Scientist: The target is the bacterial ethyl tert-butyl ether degradation protein EthD: MVKIVFCLRRNPAMSTEEFQDYWRNRHASLVAERAASLGILRYVQSHRLQTAAFDYMADERGCHVPPYDGVAELWFGSEKVLTRTKAPPEAALEATRDLIADEARFIDLQNSPIFVAVEHEIL

The starting nanobody, numbered sequentially along its chain, is: QVQLVETGGGLVQPGGSLRLSCAASGFTGIIVGMGWARQVPGKGLEWVSYILGAIIIYYQDSVKGRFTISRDNAKSTVYLQMNSLKPEDTAVYYCATEEYDVEDGEFYSSWGQGTQVTVSS

Folding the sequences together gives this model.
Amino acid sequence: MVKIVFCLRRNPAMSTEEFQDYWRNRHASLVAERAASLGILRYVQSHRLQTAAFDYMADERGCHVPPYDGVAELWFGSEKVLTRTKAPPEAALEATRDLIADEARFIDLQNSPIFVAVEHEIL
Amino acid sequence: QVQLVETGGGLVQPGGSLRLSCAASGFTGIIVGMGWARQVPGKGLEWVSYILGAIIIYYQDSVKGRFTISRDNAKSTVYLQMNSLKPEDTAVYYCATEEYDVEDGEFYSSWGQGTQVTVSS
């Protein structure tokens, strides 16, 4: 099993509240509707809490990079789902384009890292 | 105007390797897809491999396990590593890109001029 990790920075034209609402209530529906055609098995959104109560964690460690506004995680059965040997169905191509276009509305894409990962469960 | 610069083609013996490179420039939107198609003599244009977003990576059955597509986003460049080349791989290889323009909400495709790969038997 592998996952895509997408580290989101908010579109600067949106408030934090607008970003969180759009992501959770509008974009999430699109992901859910397209999940089967893309082979997405699980989708989780981690929204950064809007509080200073936890700033000490970064301060104590000298973490100077501004945190992301959230993290999206998408699970797939294996790398084979991401690397296809048959032409993708038109529905999968359309779904990918729909997601990219919607992401551009609320995500600062050029400053938002995305990568594929393998999990190692330690606890 | 999007410009696609292809390099790395040439003549190689069967079993040999080549690495194709394609650098994109002059785009105004986001390069969301990059890939390779080929024109085999006497056949139509066929997709070899491409990447669309982070979700779709495609390989034609005849090249899977021998060819590897990769992308360097910082350089807007796509590569095709071609190993264990066969005479059947002789073709003109074309780079292609797909761009998303945030301002008009449309996707656009662009194609390179092609690079010749010849696998001599």

All structures and effects here come from computation, not experiment.

What happens on changing the nanobody's isoleucine 56 to tyrosine and tyrosine 58 to histidine?

Colleague: The design ranks lower, so the parent sequence stays. In CDR2, Ile56 lies against the target's Pro88, Ala92 and Leu93, and Tyr58 against target residues Thr85 to Ala87. With both replaced, no reliable pose emerges, and neither can be blamed separately.

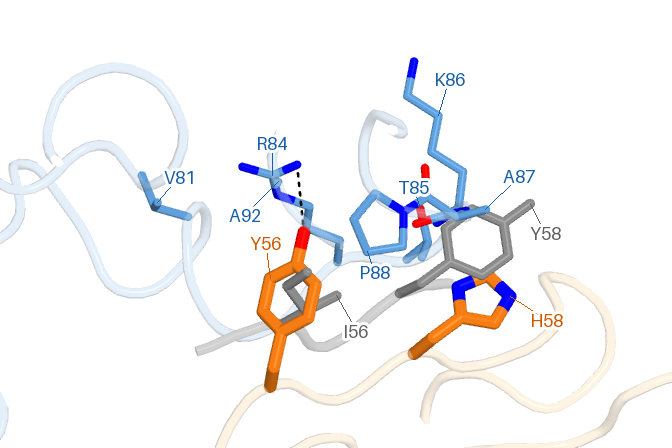
Isoleucine 56 to tyrosine and tyrosine 58 to histidine, with old side chains gray, new ones orange and target residues, including Thr85, Pro88 and Ala92, blue. The close-ups each come from a single predicted structure, whose polar contacts are dashed; the text follows the consensus of the predictions, so the two can differ.

Scientist: What about glycine 33 to leucine, in CDR1?

Colleague: Computed binding goes up sharply, and this becomes the parent sequence. Gly33 has no steady contact, whereas leucine reaches the target's Leu93, probably burying hydrophobic surface. The pose also shifts: the nanobody's Ile30 meets target Ile100, Leu52 meets target Ala92, and Tyr50 hydrogen-bonds to the backbone of target Pro89. Its residues 54, 55 and 56 give up the target's Ile114, Leu38 and Pro88, respectively.

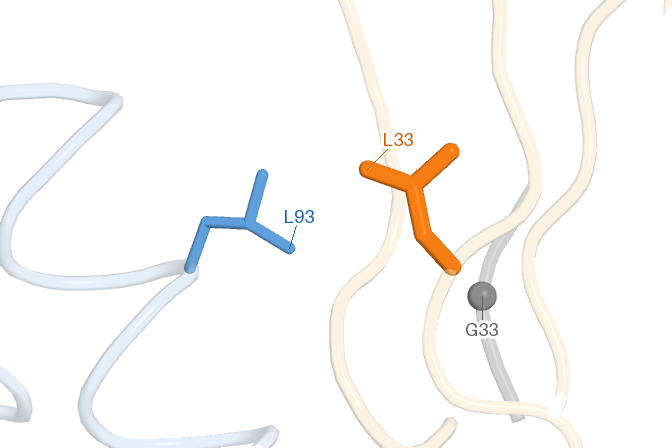
Glycine 33 to leucine beside target Leu93, with the old binder superimposed on the new pose.

Scientist: And isoleucine 55 to phenylalanine?

Colleague: It is predicted to be tolerated, with no real gain, and isn't kept. In the shifted pose, Ile55 touches the target's Ile4 and Leu82, while phenylalanine retains only Ile4. Gains nearby may compensate, including a backbone hydrogen bond between the nanobody's Tyr59 and target Arg84.

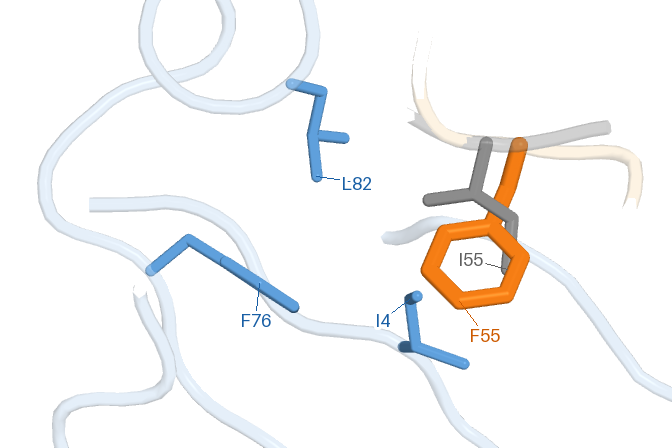
Isoleucine 55 to phenylalanine near target Ile4, Phe76 and Leu82.

Scientist: How does isoleucine 56 to proline fare?

Colleague: The predicted effect is strongly negative. Ile56 now rests against the target's Leu38 and Thr85, and with proline the model finds no dependable placement. Proline reaches less far and constrains the backbone, either of which could disturb this part of CDR2.

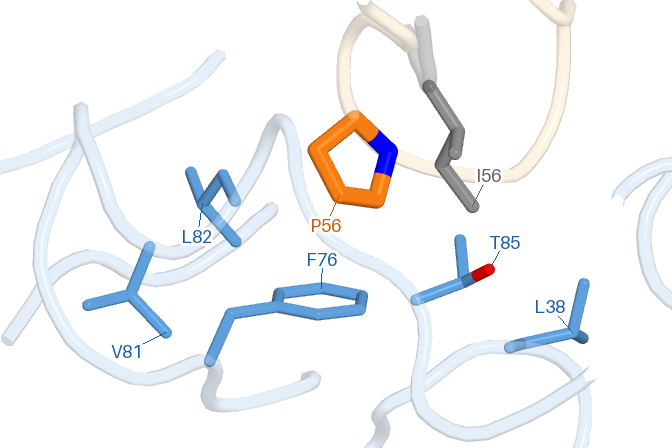
Isoleucine 56 to proline near target Leu38 and Thr85.

Scientist: What does tyrosine 58 to arginine do?

Colleague: The design is much less likely to bind, by the model. Tyr58 sits against the target's Pro89, and the arginine version has no convincing pose. Aromatic rings pair well with proline, and a flexible, charged chain may be a poor substitute.

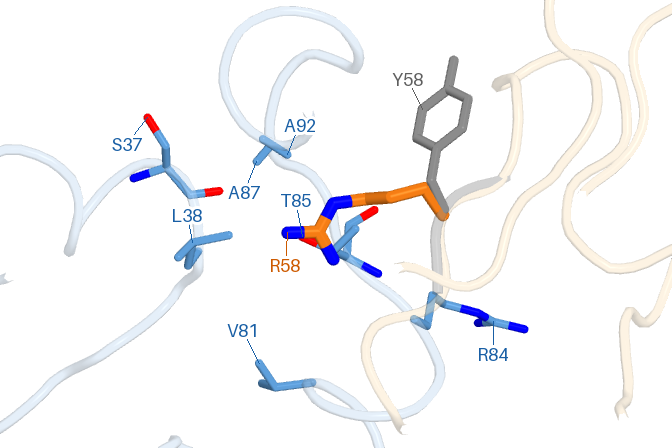
Tyrosine 58 to arginine, overlaid on the parent's pose, near target Arg84, Thr85 and Ala87.

Scientist: And its neighbor, tyrosine 59 to proline?

Colleague: That is predicted to be highly damaging. Tyr59 only grazes the target's Thr83 and Arg84, yet the pose becomes uncertain with proline. Such light contacts hardly explain it. Proline lacks a backbone amide hydrogen, so it may disrupt the nanobody strand running alongside this target loop.

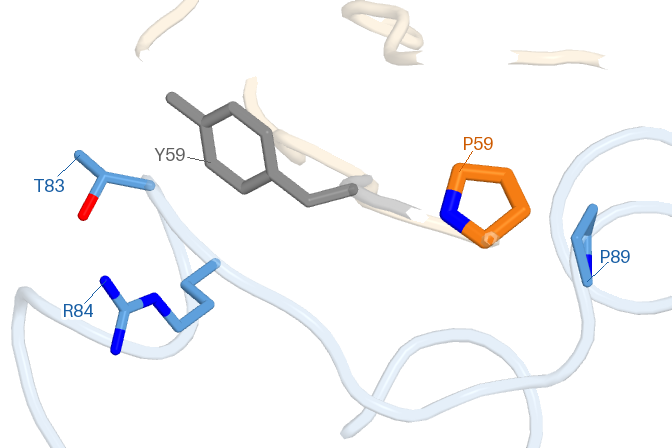
Tyrosine 59 to proline, overlaid on the parent's pose, near target Thr83, Arg84 and Pro89.

Scientist: Suppose we combine leucine 52 to lysine with tyrosine 58 to leucine?

Colleague: Computed binding drops steeply. In the parent, Leu52 covers Ala92, Leu93 and Thr96 on a target helix, and Tyr58 meets target Pro89. The new design has no trustworthy pose. A charge on that largely nonpolar patch could be costly, as could losing the ring, but the effects can't be separated.

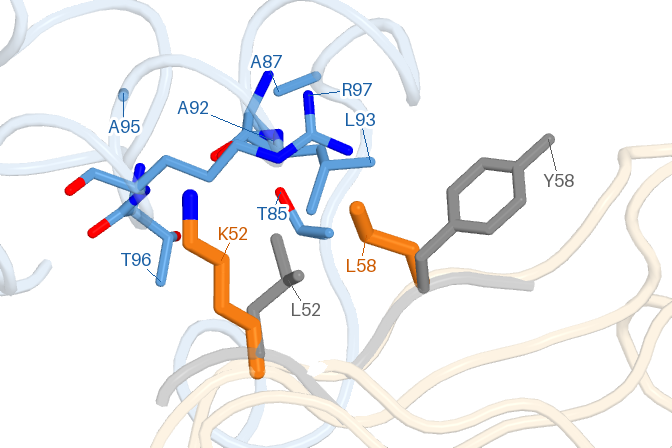
Leucine 52 to lysine and tyrosine 58 to leucine, overlaid on the parent's pose, near target Ala92, Leu93 and Thr96.

Scientist: What about leucine 33 to glycine with glutamate 106 to arginine?

Colleague: This ranks far lower. The contact with target Leu93 disappears, and the pose slides back toward the starting arrangement, losing the nanobody's Ile30 contact and Tyr50 hydrogen bond. Position 106, in CDR3, makes no lasting contact with either side chain. Given the earlier single replacement at 33, removing leucine is the likely cause, though arginine may contribute.

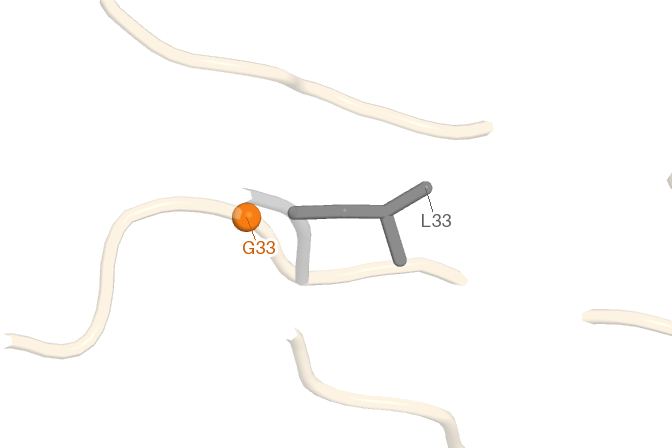
Leucine 33 to glycine, with the old binder superimposed on the new pose and no target residue close enough to draw.

Scientist: How about isoleucine 31 to tyrosine?

Colleague: The predicted effect is neutral, so the parent sequence stands. Both side chains merely brush the target's Ile100, suggesting that this CDR1 position is peripheral. Elsewhere, contacts form with target Arg84 and Thr85, while the nanobody's Tyr50 loses its hydrogen bond and Ile55 leaves target Leu82.

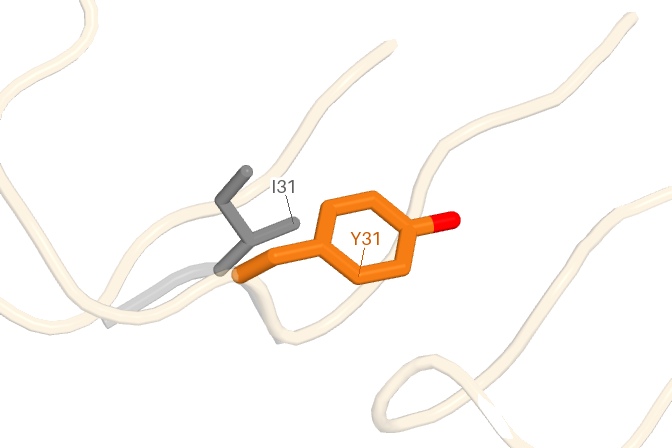
Isoleucine 31 to tyrosine, with no target residue close enough to draw.

Scientist: And isoleucine 31 to proline together with isoleucine 56 to leucine?

Colleague: The pair is predicted to be advantageous, and both replacements join Leu33 in the parent sequence. Pro31 still just skims target Ile100. Leu56 keeps target Leu38 but drops Thr85, and the nanobody again loses the Tyr50 hydrogen bond and the contact between Ile55 and target Leu82. The contacts don't explain the gain. Proline might stiffen CDR1, or leucine might fit better, but neither is tested alone.

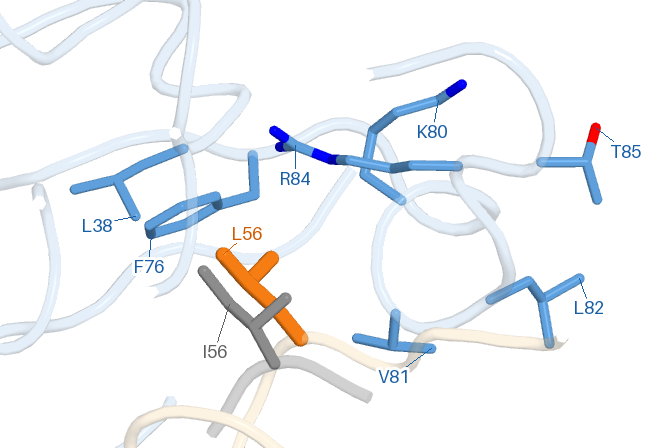
Isoleucine 56 to leucine near target Leu38, Leu82 and Thr85.

Scientist: What happens with valine 102 to proline, in CDR3?

Colleague: Computed binding stays about level, and the replacement isn't carried forward. Val102 leans on the target's Ala104, while proline makes only glancing contact, so that small hydrophobic interaction probably contributes little.

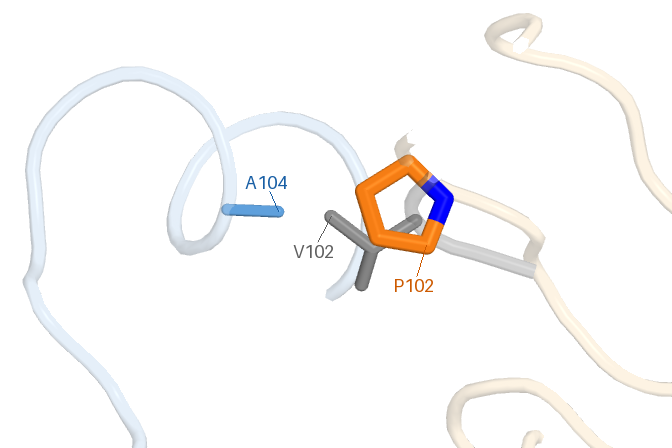
Valine 102 to proline beside target Ala104.

Scientist: And tyrosine 58 to lysine with phenylalanine 107 to glutamine?

Colleague: By the model, this design is far less likely to bind. In the current parent, Tyr58 lightly touches the target's Arg84, and Phe107 lies against target Arg97. With both rings gone, no credible pose remains. Lysine might repel Arg84, and glutamine offers Arg97 no aromatic face, but either replacement could be responsible.

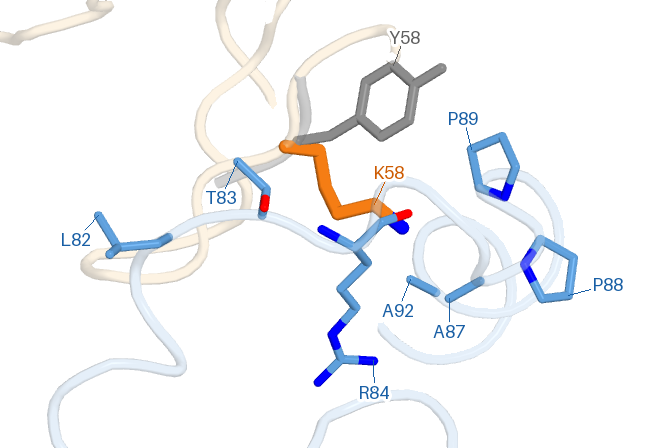
Tyrosine 58 to lysine, overlaid on the parent's pose, near target Arg84 and Pro89.

Scientist: What does leucine 52 to serine do?

Colleague: It is predicted to be very damaging. Leu52 nestles against the target's Ala92 and Leu93, and with serine the model can't settle on a pose. Serine is small and polar, so this result and the lysine design both fit a need for hydrophobic bulk here.

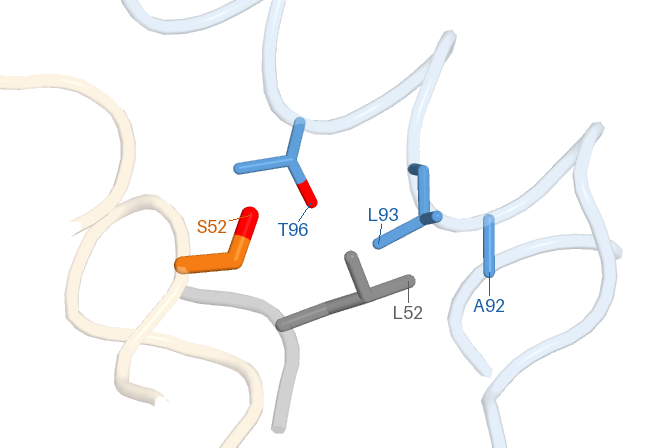
Leucine 52 to serine near target Ala92, Leu93 and Thr96.

Scientist: How does leucine 56 to valine compare?

Colleague: It ranks lower. Valine loses the target's Leu38 and touches Arg84 instead, while the nanobody's Val32 picks up target Arg97. Leucine and isoleucine both reach Leu38, so valine is probably too short.

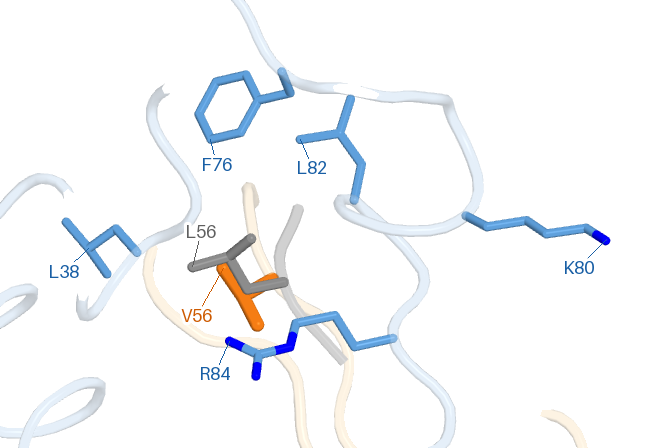
Leucine 56 to valine near target Leu38, Leu82 and Arg84.

Scientist: And tyrosine 58 to glutamate?

Colleague: Computed binding goes down a long way. One might expect glutamate to pair with the target's Arg84, but it makes no stable contact, and the pose shifts. Tyrosine's own slight contact doesn't account for the loss. Since both charges fare badly, the ring may help shape CDR2 itself.

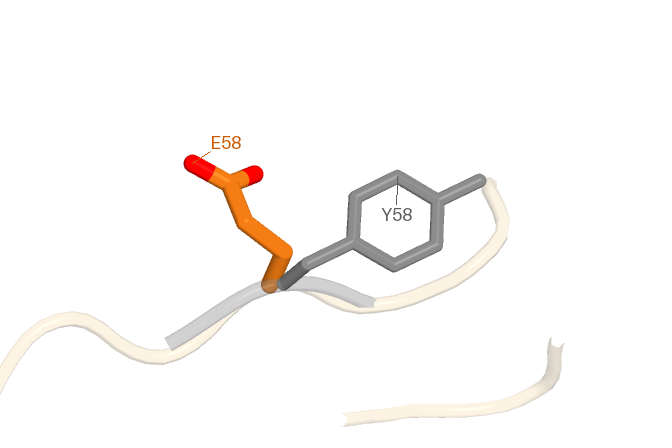
Tyrosine 58 to glutamate, with the old binder superimposed on the new pose and no target residue close enough to draw.

Scientist: What about leucine 56 to valine with phenylalanine 107 to tryptophan?

Colleague: The predicted effect is heavily negative. The parent's Leu56 and Phe107 contact the target's Leu38 and Arg97, respectively, whereas this design has no well-defined pose. Valine alone costs less, which suggests that the larger ring adds a penalty, at least in this combination.

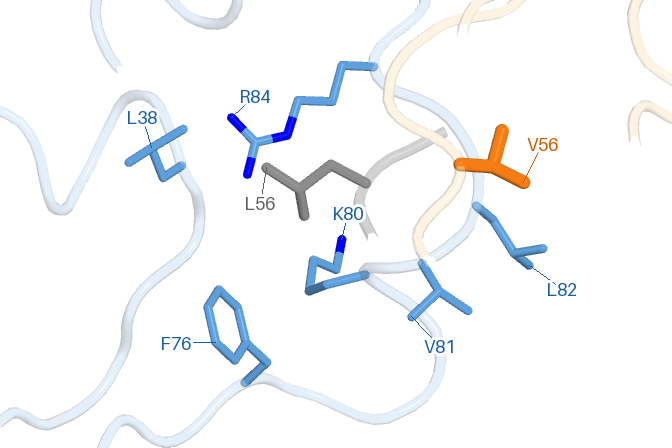
Leucine 56 to valine, overlaid on the parent's pose, near target Leu38, Leu82 and Arg84.

Scientist: Which design comes out best overall?

Colleague: The one with isoleucine 31 to proline, glycine 33 to leucine and isoleucine 56 to leucine. It ranks far higher than the start, with a moderately confident predicted interface. Its sequence is: QVQLVETGGGLVQPGGSLRLSCAASGFTGIPVLMGWARQVPGKGLEWVSYILGAILIYYQDSVKGRFTISRDNAKSTVYLQMNSLKPEDTAVYYCATEEYDVEDGEFYSSWGQGTQVTVSS

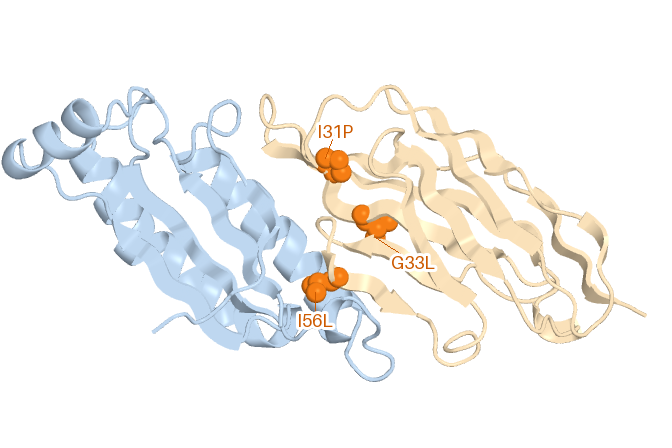
The final complex, with the target pale blue, the nanobody pale orange and side chains that differ from the start as orange spheres.

Scientist: So what does this target want from a binder?

Colleague: The predictions favor hydrophobic cover along the target helix from Ala92 to Ala104. The nanobody's Leu52 takes Ala92 and Leu93, while its Ile30, Val32 and Tyr100 gather around target Ile100. Leucine at 33 gives the large gain, perhaps partly by setting the pose, since its direct contact isn't evident in the final model. Target Arg97 is met by the nanobody's Phe107 and by a salt bridge from Glu98, a position never varied.

In CDR2, they favor leucine or isoleucine at 56 to reach target Leu38, a hydrophobic residue at 55 against target Ile4, and tyrosine at 58, with Ile57 forming a backbone hydrogen bond to target Leu82. Nanobody positions 31 and 102 appear more forgiving.

They disfavor glycine at 33, polar residues at 52, shorter side chains at 56, charge at 58, and proline at 56 or 59. Replacing Phe107 also looks risky, though that evidence comes only from paired replacements.